The surface this nanobody covers is a short helical stretch and several neighbouring loops, with a phenylalanine at the heart of the patch and charged side chains around it. It belongs to a thiol-disulfide isomerase/thioredoxin-like protein from Ignavibacteriota. All the structures and binding outcomes here come from a model, and none has been measured.

The target: MENQSIISFDEFQKFVEANPSVCFYLSTPKCNVCKILKPKVVELIGTKFPQIRFVYVDLNEAKEIAGQLSVFAVPTILIYFDSKEVIRASRNISLEMLGEQIERYYQLMFE

The starting nanobody: QVQLVESGGGLVQPGGSLRLSCAASGRTLSIASLYMMAWFRQAPGQGLEAVATIIIDSGSTYYADSVKGRFTISRDNSKNTLYLQMNSLRAEDTAVYYCAWLENEDAIDAYWGQGTLVTVSS

Co-folded model of the target and the binder:
Amino acid sequence: MENQSIISFDEFQKFVEANPSVCFYLSTPKCNVCKILKPKVVELIGTKFPQIRFVYVDLNEAKEIAGQLSVFAVPTILIYFDSKEVIRASRNISLEMLGEQIERYYQLMFE
Amino acid sequence: QVQLVESGGGLVQPGGSLRLSCAASGRTLSIASLYMMAWFRQAPGQGLEAVATIIIDSGSTYYADSVKGRFTISRDNSKNTLYLQMNSLRAEDTAVYYCAWLENEDAIDAYWGQGTLVTVSS
């Protein structure tokens, strides 16, 4: 994962348009649950779905993104394929179920 | 413990208007101090859809494409109340409408109301 800061909604849209698939991890620095879950998501994406770009978004700095996407809970995981949001998971996130959902889109796009 | 209460729902004909209100029970939570507020809706057999959002600091508003130009989110700090003005209503606007208040960007979840039903039918 690169240290890439996406703060504005314009930056978010440009990033989505430039990449075939993206996993956005929406969090804040003080969210303890987010800190525990993040490395597990990074491992899932990196191991099973290496063509998905993983991006961390700090909602403390990215208030426009929180508002535009109506993110009212952290952590929230947004997965985009072909510039479209196809998966949104928040709160009680099952990594097994998330992996199964991603696999369907991943196979269609990259097989 | 904060409980949000929506009101103003009901039966209305297509093309009509309704104004929804959302306030907290009790007197301890000020909307002027919140991070952001929103209206969500859930139609029968559908998932929860964000309708309109307002960021308190900037006053910036965001709307779902399906309601742009017809719905307006607003607030009145003196009445500690969030509003949704719904004009030019259509049958597809039929849903239970929920308000959500997010206290700060670090909160794991928002405060939610129990919902108010809006039915658009001739």

Numbering runs sequentially along each chain, not by an antibody scheme. At the start, the binder's M36, A38, F40, T53, A100, L102 and A110 gather around the target's F72. We compare each design with the working design, the best so far, beginning with this one.

## Design 1: A38L+I55V

We begin with A38L+I55V, and the predicted effect is negative. In CDR1, A38 lies against the target's F72, while I55 in CDR2 rests on the target's G67. Leucine may crowd the ring, and valine shortens the reach, but the variant cannot be placed reliably, so we cannot tell which matters.

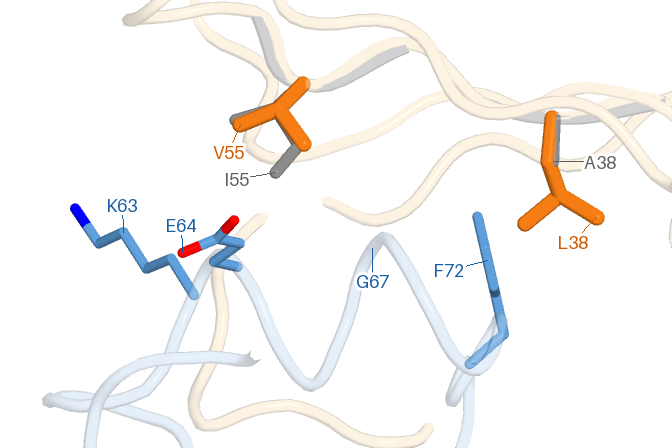
A38L+I55V laid onto the earlier pose, with old side chains gray, new ones orange, and the target's K63, E64, G67 and F72 blue. Only one of the repeated predictions is pictured each time, with dashes for its possible hydrogen bonds; the description keeps to bonds found in a majority of the models.

## Design 2: M36L+I108V

M36L+I108V also has a negative predicted effect. The binder's M36 touches the target's A66 and F72, and I108 in CDR3 makes a backbone-to-backbone hydrogen bond with the target's V74. The new contacts are uncertain, though branched leucine may fit less well than flexible methionine.

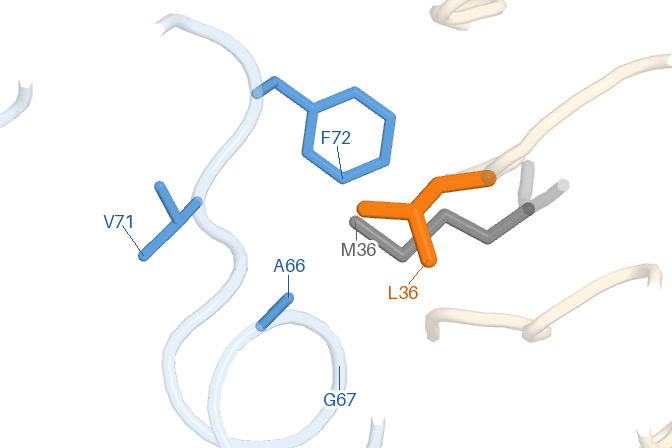
M36L beside the target's A66 and F72.

## Design 3: Y62T+D109F

For Y62T+D109F, the prediction is negative. Y62 in CDR2 lies across the target's E64, G67 and Q68, and D109 in CDR3 forms a salt bridge with the target's R91. No dependable structure emerges, but giving up a broad ring or a charge pair could each be costly.

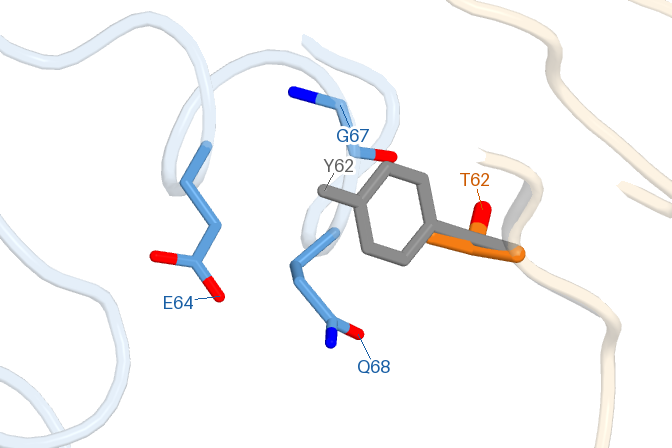
Y62T laid onto the earlier pose, by the target's E64, G67 and Q68.

## Design 4: D57L+D106S

With D57L+D106S, the predicted effect is again negative. D57 in CDR2 pairs with the target's K63, while D106 in CDR3 hydrogen-bonds to the target's T28 and leans on its K30. The new arrangement is unclear, but removing acids near lysines plausibly spoils the charge match.

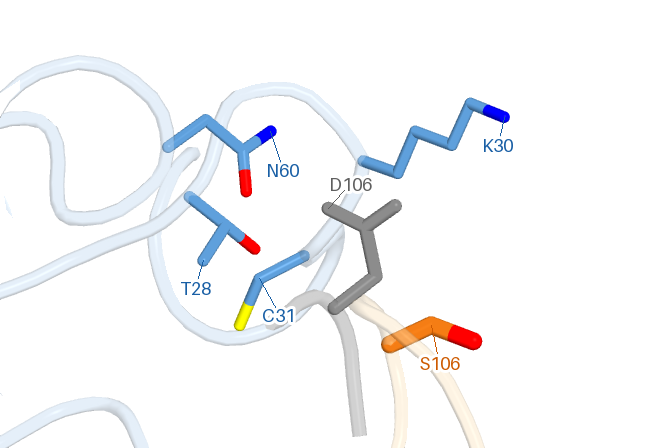
D106S near the target's T28, K30 and N60.

## Design 5: L102K

Now take L102K, whose predicted effect is strongly positive. Leucine at this CDR3 position simply touches the target's F72. Lysine keeps that contact and adds a hydrogen bond to the F72 backbone, probably because it offers both a greasy stem and a polar tip. Elsewhere, the binder's E105 gains a salt bridge with the target's K63. This becomes the working design.

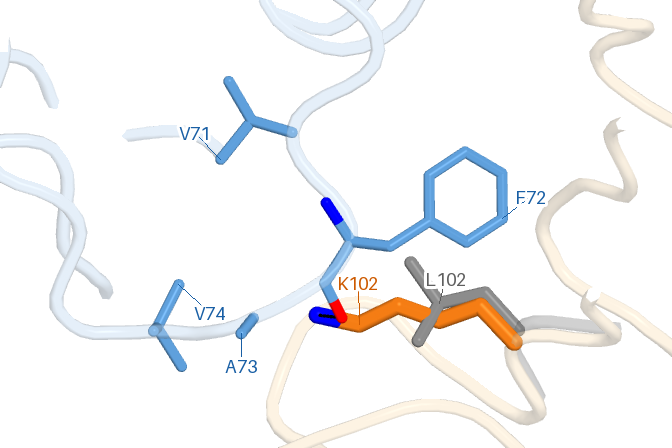
L102K beside the target's V71, F72, A73 and V74.

## Design 6: D106L

D106L has a strongly negative predicted effect. Leucine is close to aspartate in shape, but its side chain can neither hydrogen-bond to the target's T28 nor complement its K30. That is the likely cost, although the model finds no convincing placement.

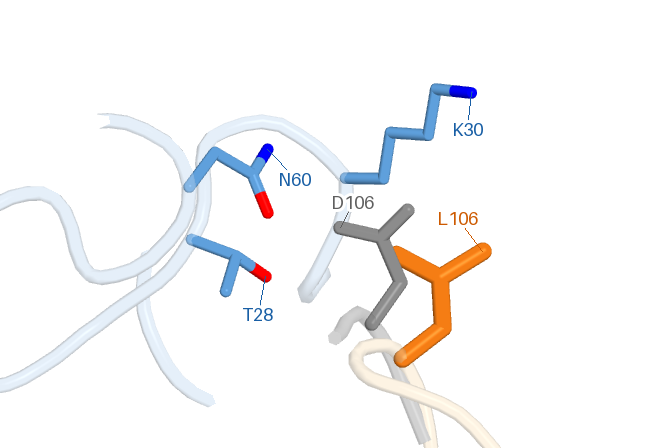
D106L with the target's T28, K30 and N60.

## Design 7: M36T+D106N

For M36T+D106N, the predicted effect is large and negative. Threonine has less reach than methionine toward the target's A66 and F72. Asparagine could still hydrogen-bond to the target's T28, but brings no charge to its K30. With the geometry unsettled, either change could be responsible.

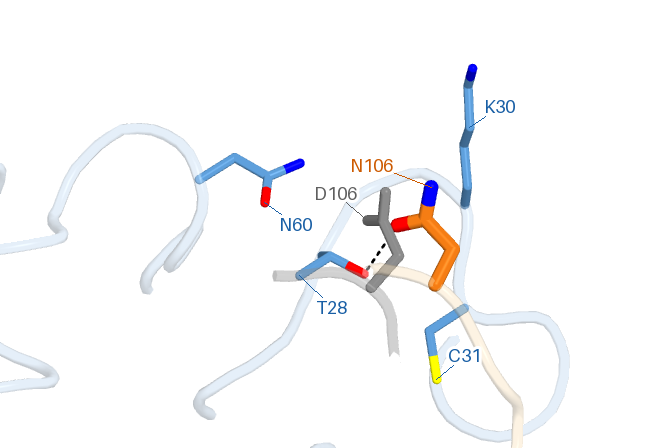
D106N among the target's T28, K30, C31 and N60.

## Design 8: I108E+A110G

I108E+A110G comes out negative in the prediction. The binder's E108 keeps the backbone bond to the target's V74 and adds contact with its V33. Glycine, lacking alanine's methyl group, only grazes the target's F72. The binder's T53 also loses touch with that ring, and its E105 stops resting against the target's K63. A looser fit around F72 may be the trouble.

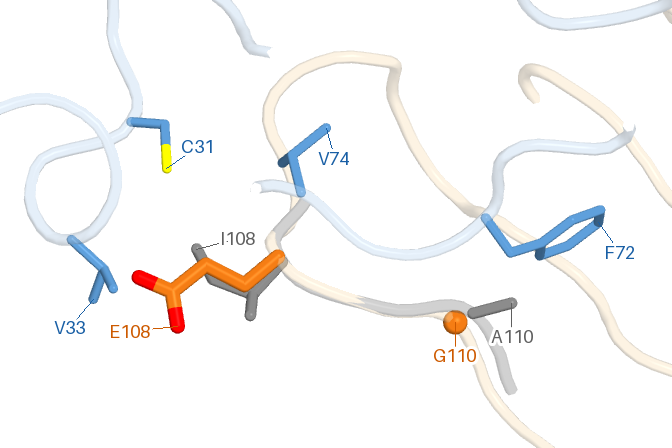
I108E+A110G with the target's V33, F72 and V74.

## Design 9: Y62L+E105D

Next is Y62L+E105D, with a strongly negative predicted effect. In the working design, Y62 covers the target's G67 and Q68, while E105 in CDR3 reaches the target's N60 and K63. Both replacements are shorter and might fall short of those partners, but we have no trustworthy structure to check.

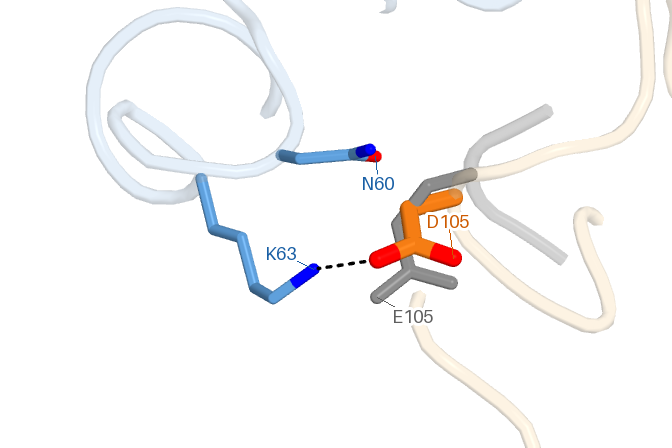
E105D near the target's N60 and K63.

## Design 10: K102L+I108D

The predicted effect of K102L+I108D is strongly negative. Going back to leucine removes the amine that bonds to the target's F72 backbone, while aspartate puts a short acid near its V74. The binding mode is uncertain, but design 5 suggests that losing lysine could explain much of this.

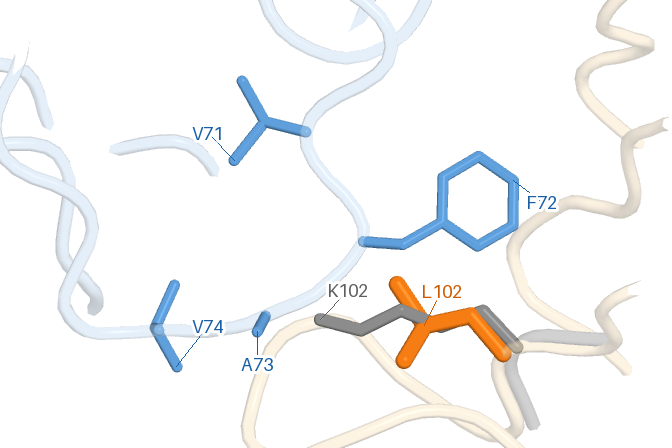
K102L beside the target's V71, F72, A73 and V74.

## Design 11: D106F+D109N

D106F+D109N gives a strongly negative prediction. The binder gives up one acid facing the target's T28 and K30, and another paired with its R91. Both losses could matter, and the model cannot position this variant with confidence.

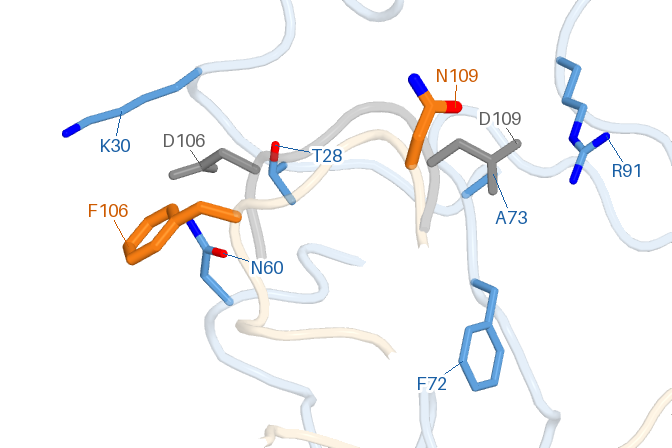
D106F+D109N with the target's T28, K30 and R91.

## Design 12: D106Y

With D106Y alone, the predicted effect is strongly negative. Tyrosine still lies against the target's K30, but the hydrogen bond to its T28 disappears, as does the salt bridge from the binder's E105 to the target's K63. Merely touching K30 seems not to be enough.

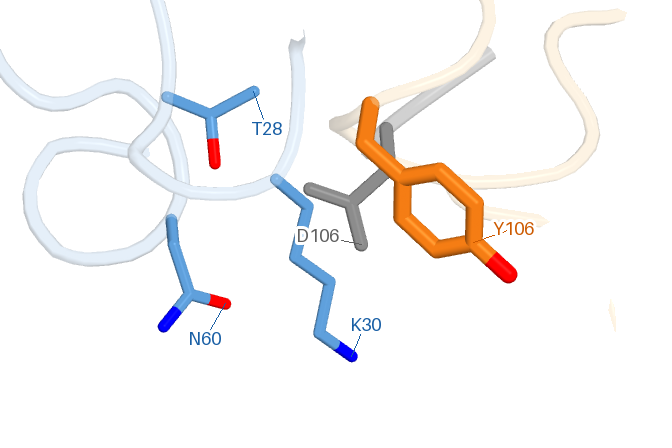
D106Y next to the target's T28, K30 and N60.

## Design 13: A110I

A110I has a large negative predicted effect. The binder's alanine sits directly against the target's F72, where there may be no room for a bulky, branched side chain. That remains an inference, since the variant's contacts are unresolved.

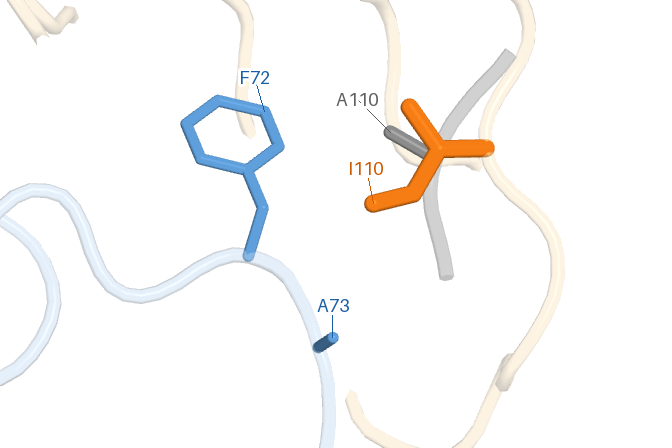
A110I beside the target's F72 and A73.

## Design 14: D106L+I108E

For D106L+I108E, the prediction is strongly negative. No reliable complex shows whether the binder's E108 reaches the target's V33 here. D106L, which removes the group bonding to the target's T28, already does badly alone and could account for the result.

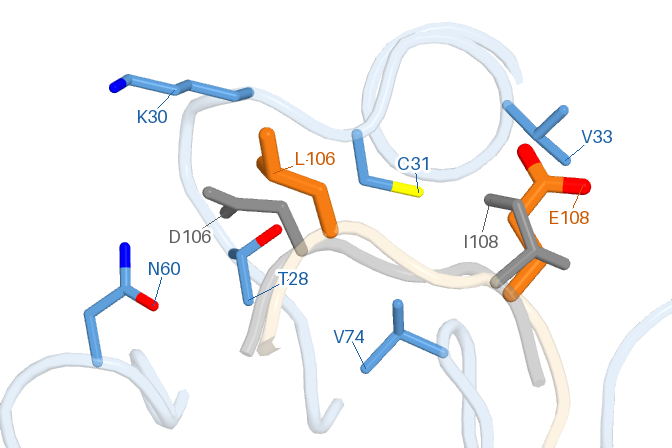
D106L+I108E with the target's T28, K30, V33 and V74.

## Design 15: E105V+I108E

For E105V+I108E, the predicted effect is positive. Valine gives up the salt bridge to the target's K63, but keeps contact with its N60 and adds its L59. The binder's E108 touches the target's V33 and preserves the backbone bond to V74. The added packing may outweigh the lost charge pair, though neither change is tested alone. Both enter the working design.

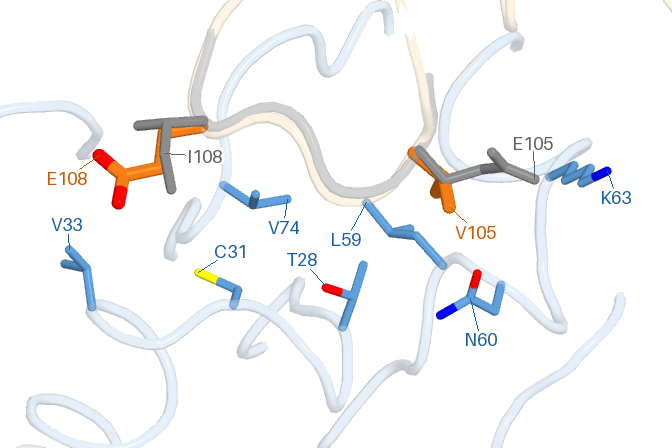
E105V+I108E with the target's V33, L59, N60, K63 and V74.

## Design 16: I55V+V105P

I55V+V105P has a positive predicted effect. Either side chain at binder position 55 only brushes the target's K63, E64 and G67. Proline stays against the target's N60 but leaves its L59, and the binder's A110 gains a backbone-to-backbone hydrogen bond with the target's F72. Proline may hold CDR3 in a helpful shape, but we cannot divide the credit. We carry both forward.

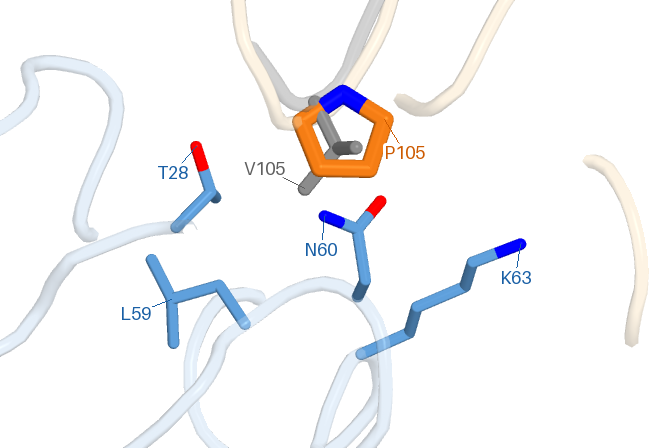
V105P near the target's L59, N60 and K63.

## Design 17: V55E+A110L

With V55E+A110L, the prediction is strongly negative. Glutamate now meets the target's K63 and G67, while leucine touches its F72 without the backbone bond. The binder shifts: its Y35 trades packing against the target's K63 for V71 and F72, and its T53 and Y62 leave the target's G67. Crowding at binder position 110 would agree with design 13, though glutamate may contribute.

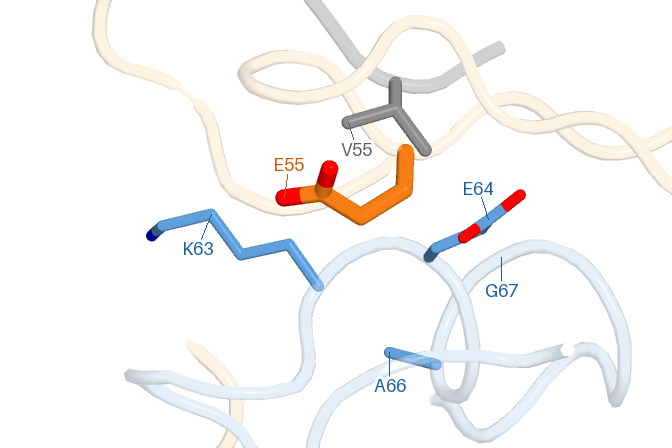
V55E by the target's K63, E64, A66 and G67.

## Design 18: D106L+A110G

The predicted effect of D106L+A110G is strongly negative. In the working design, D106 now hydrogen-bonds to both T28 and N60 of the target, and A110 both touches and bonds to the target's F72. The variant's placement is doubtful, but it removes a carboxylate and a methyl group that each appear useful.

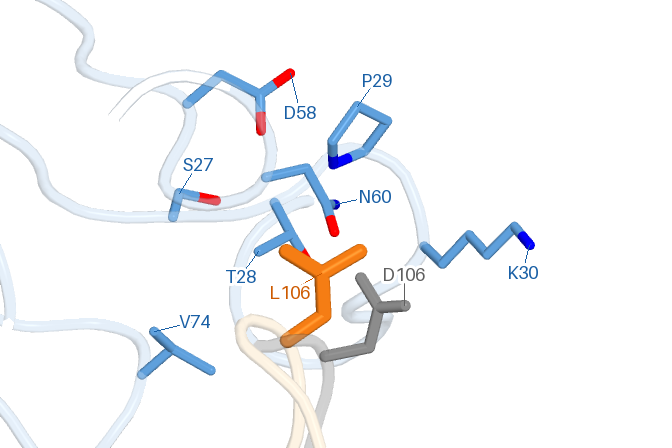
D106L laid onto the earlier pose, near the target's T28, K30 and N60.

## Design 19: Y35R

Y35R has a strongly negative predicted effect. This CDR1 tyrosine rests on the target's K63 and hydrogen-bonds to its backbone. Arginine keeps the contact but loses the bond and sets a positive charge beside the lysine, so repulsion is a likely contributor.

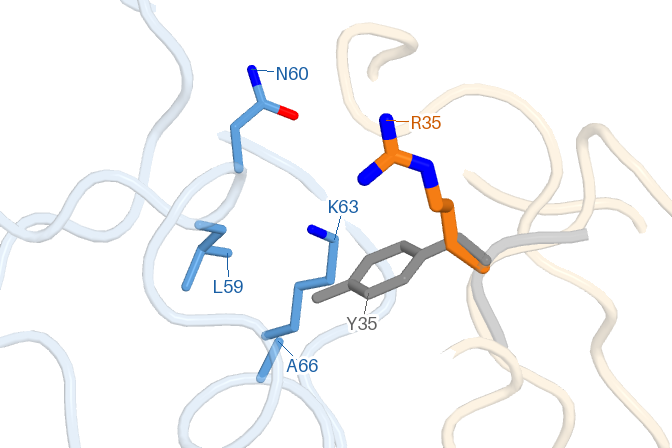
Y35R beside the target's L59, N60, K63 and A66.

## What this target wants

The best overall is design 16, which carries I55V+L102K+E105P+I108E. Relative to the start, the predicted effect is strongly positive, and the interface is modelled with confidence.

Its sequence: QVQLVESGGGLVQPGGSLRLSCAASGRTLSIASLYMMAWFRQAPGQGLEAVATIVIDSGSTYYADSVKGRFTISRDNSKNTLYLQMNSLRAEDTAVYYCAWKENPDAEDAYWGQGTLVTVSS

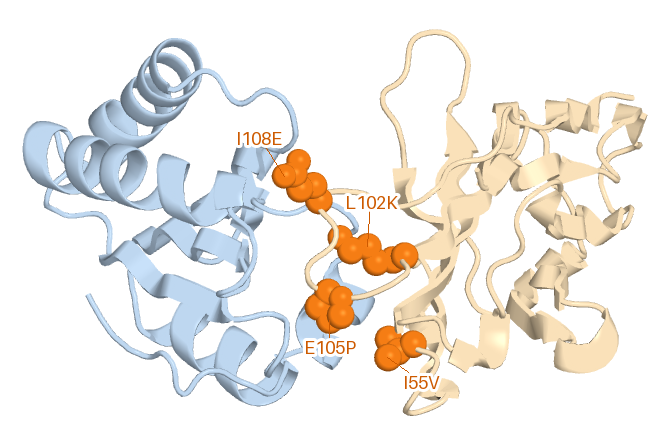
The whole complex, with the target pale blue, the binder pale orange, and the side chains of I55V+L102K+E105P+I108E as orange spheres.

The predictions favor a snug pocket for the target's F72, lined by the binder's M36, A38, F40, T53, A100 and A110. Lysine at binder position 102, touching that phenylalanine and bonding to its backbone, gives the clearest single gain.

Around the pocket, they favor aspartate at binder position 106, facing the target's T28, K30 and N60; every design that replaces it fares worse. They also favor keeping the binder's Y35 and, on the weaker evidence of paired changes, its Y62 and the salt bridges of its D57 and D109. Binder residues V55, P105 and E108 are supported only in combination.

What they suggest avoiding is extra bulk at binder position 110, and possibly glycine there or leucine at 38, along with any loss of the acid at 106 or a positive charge at 35, beside the target's K63.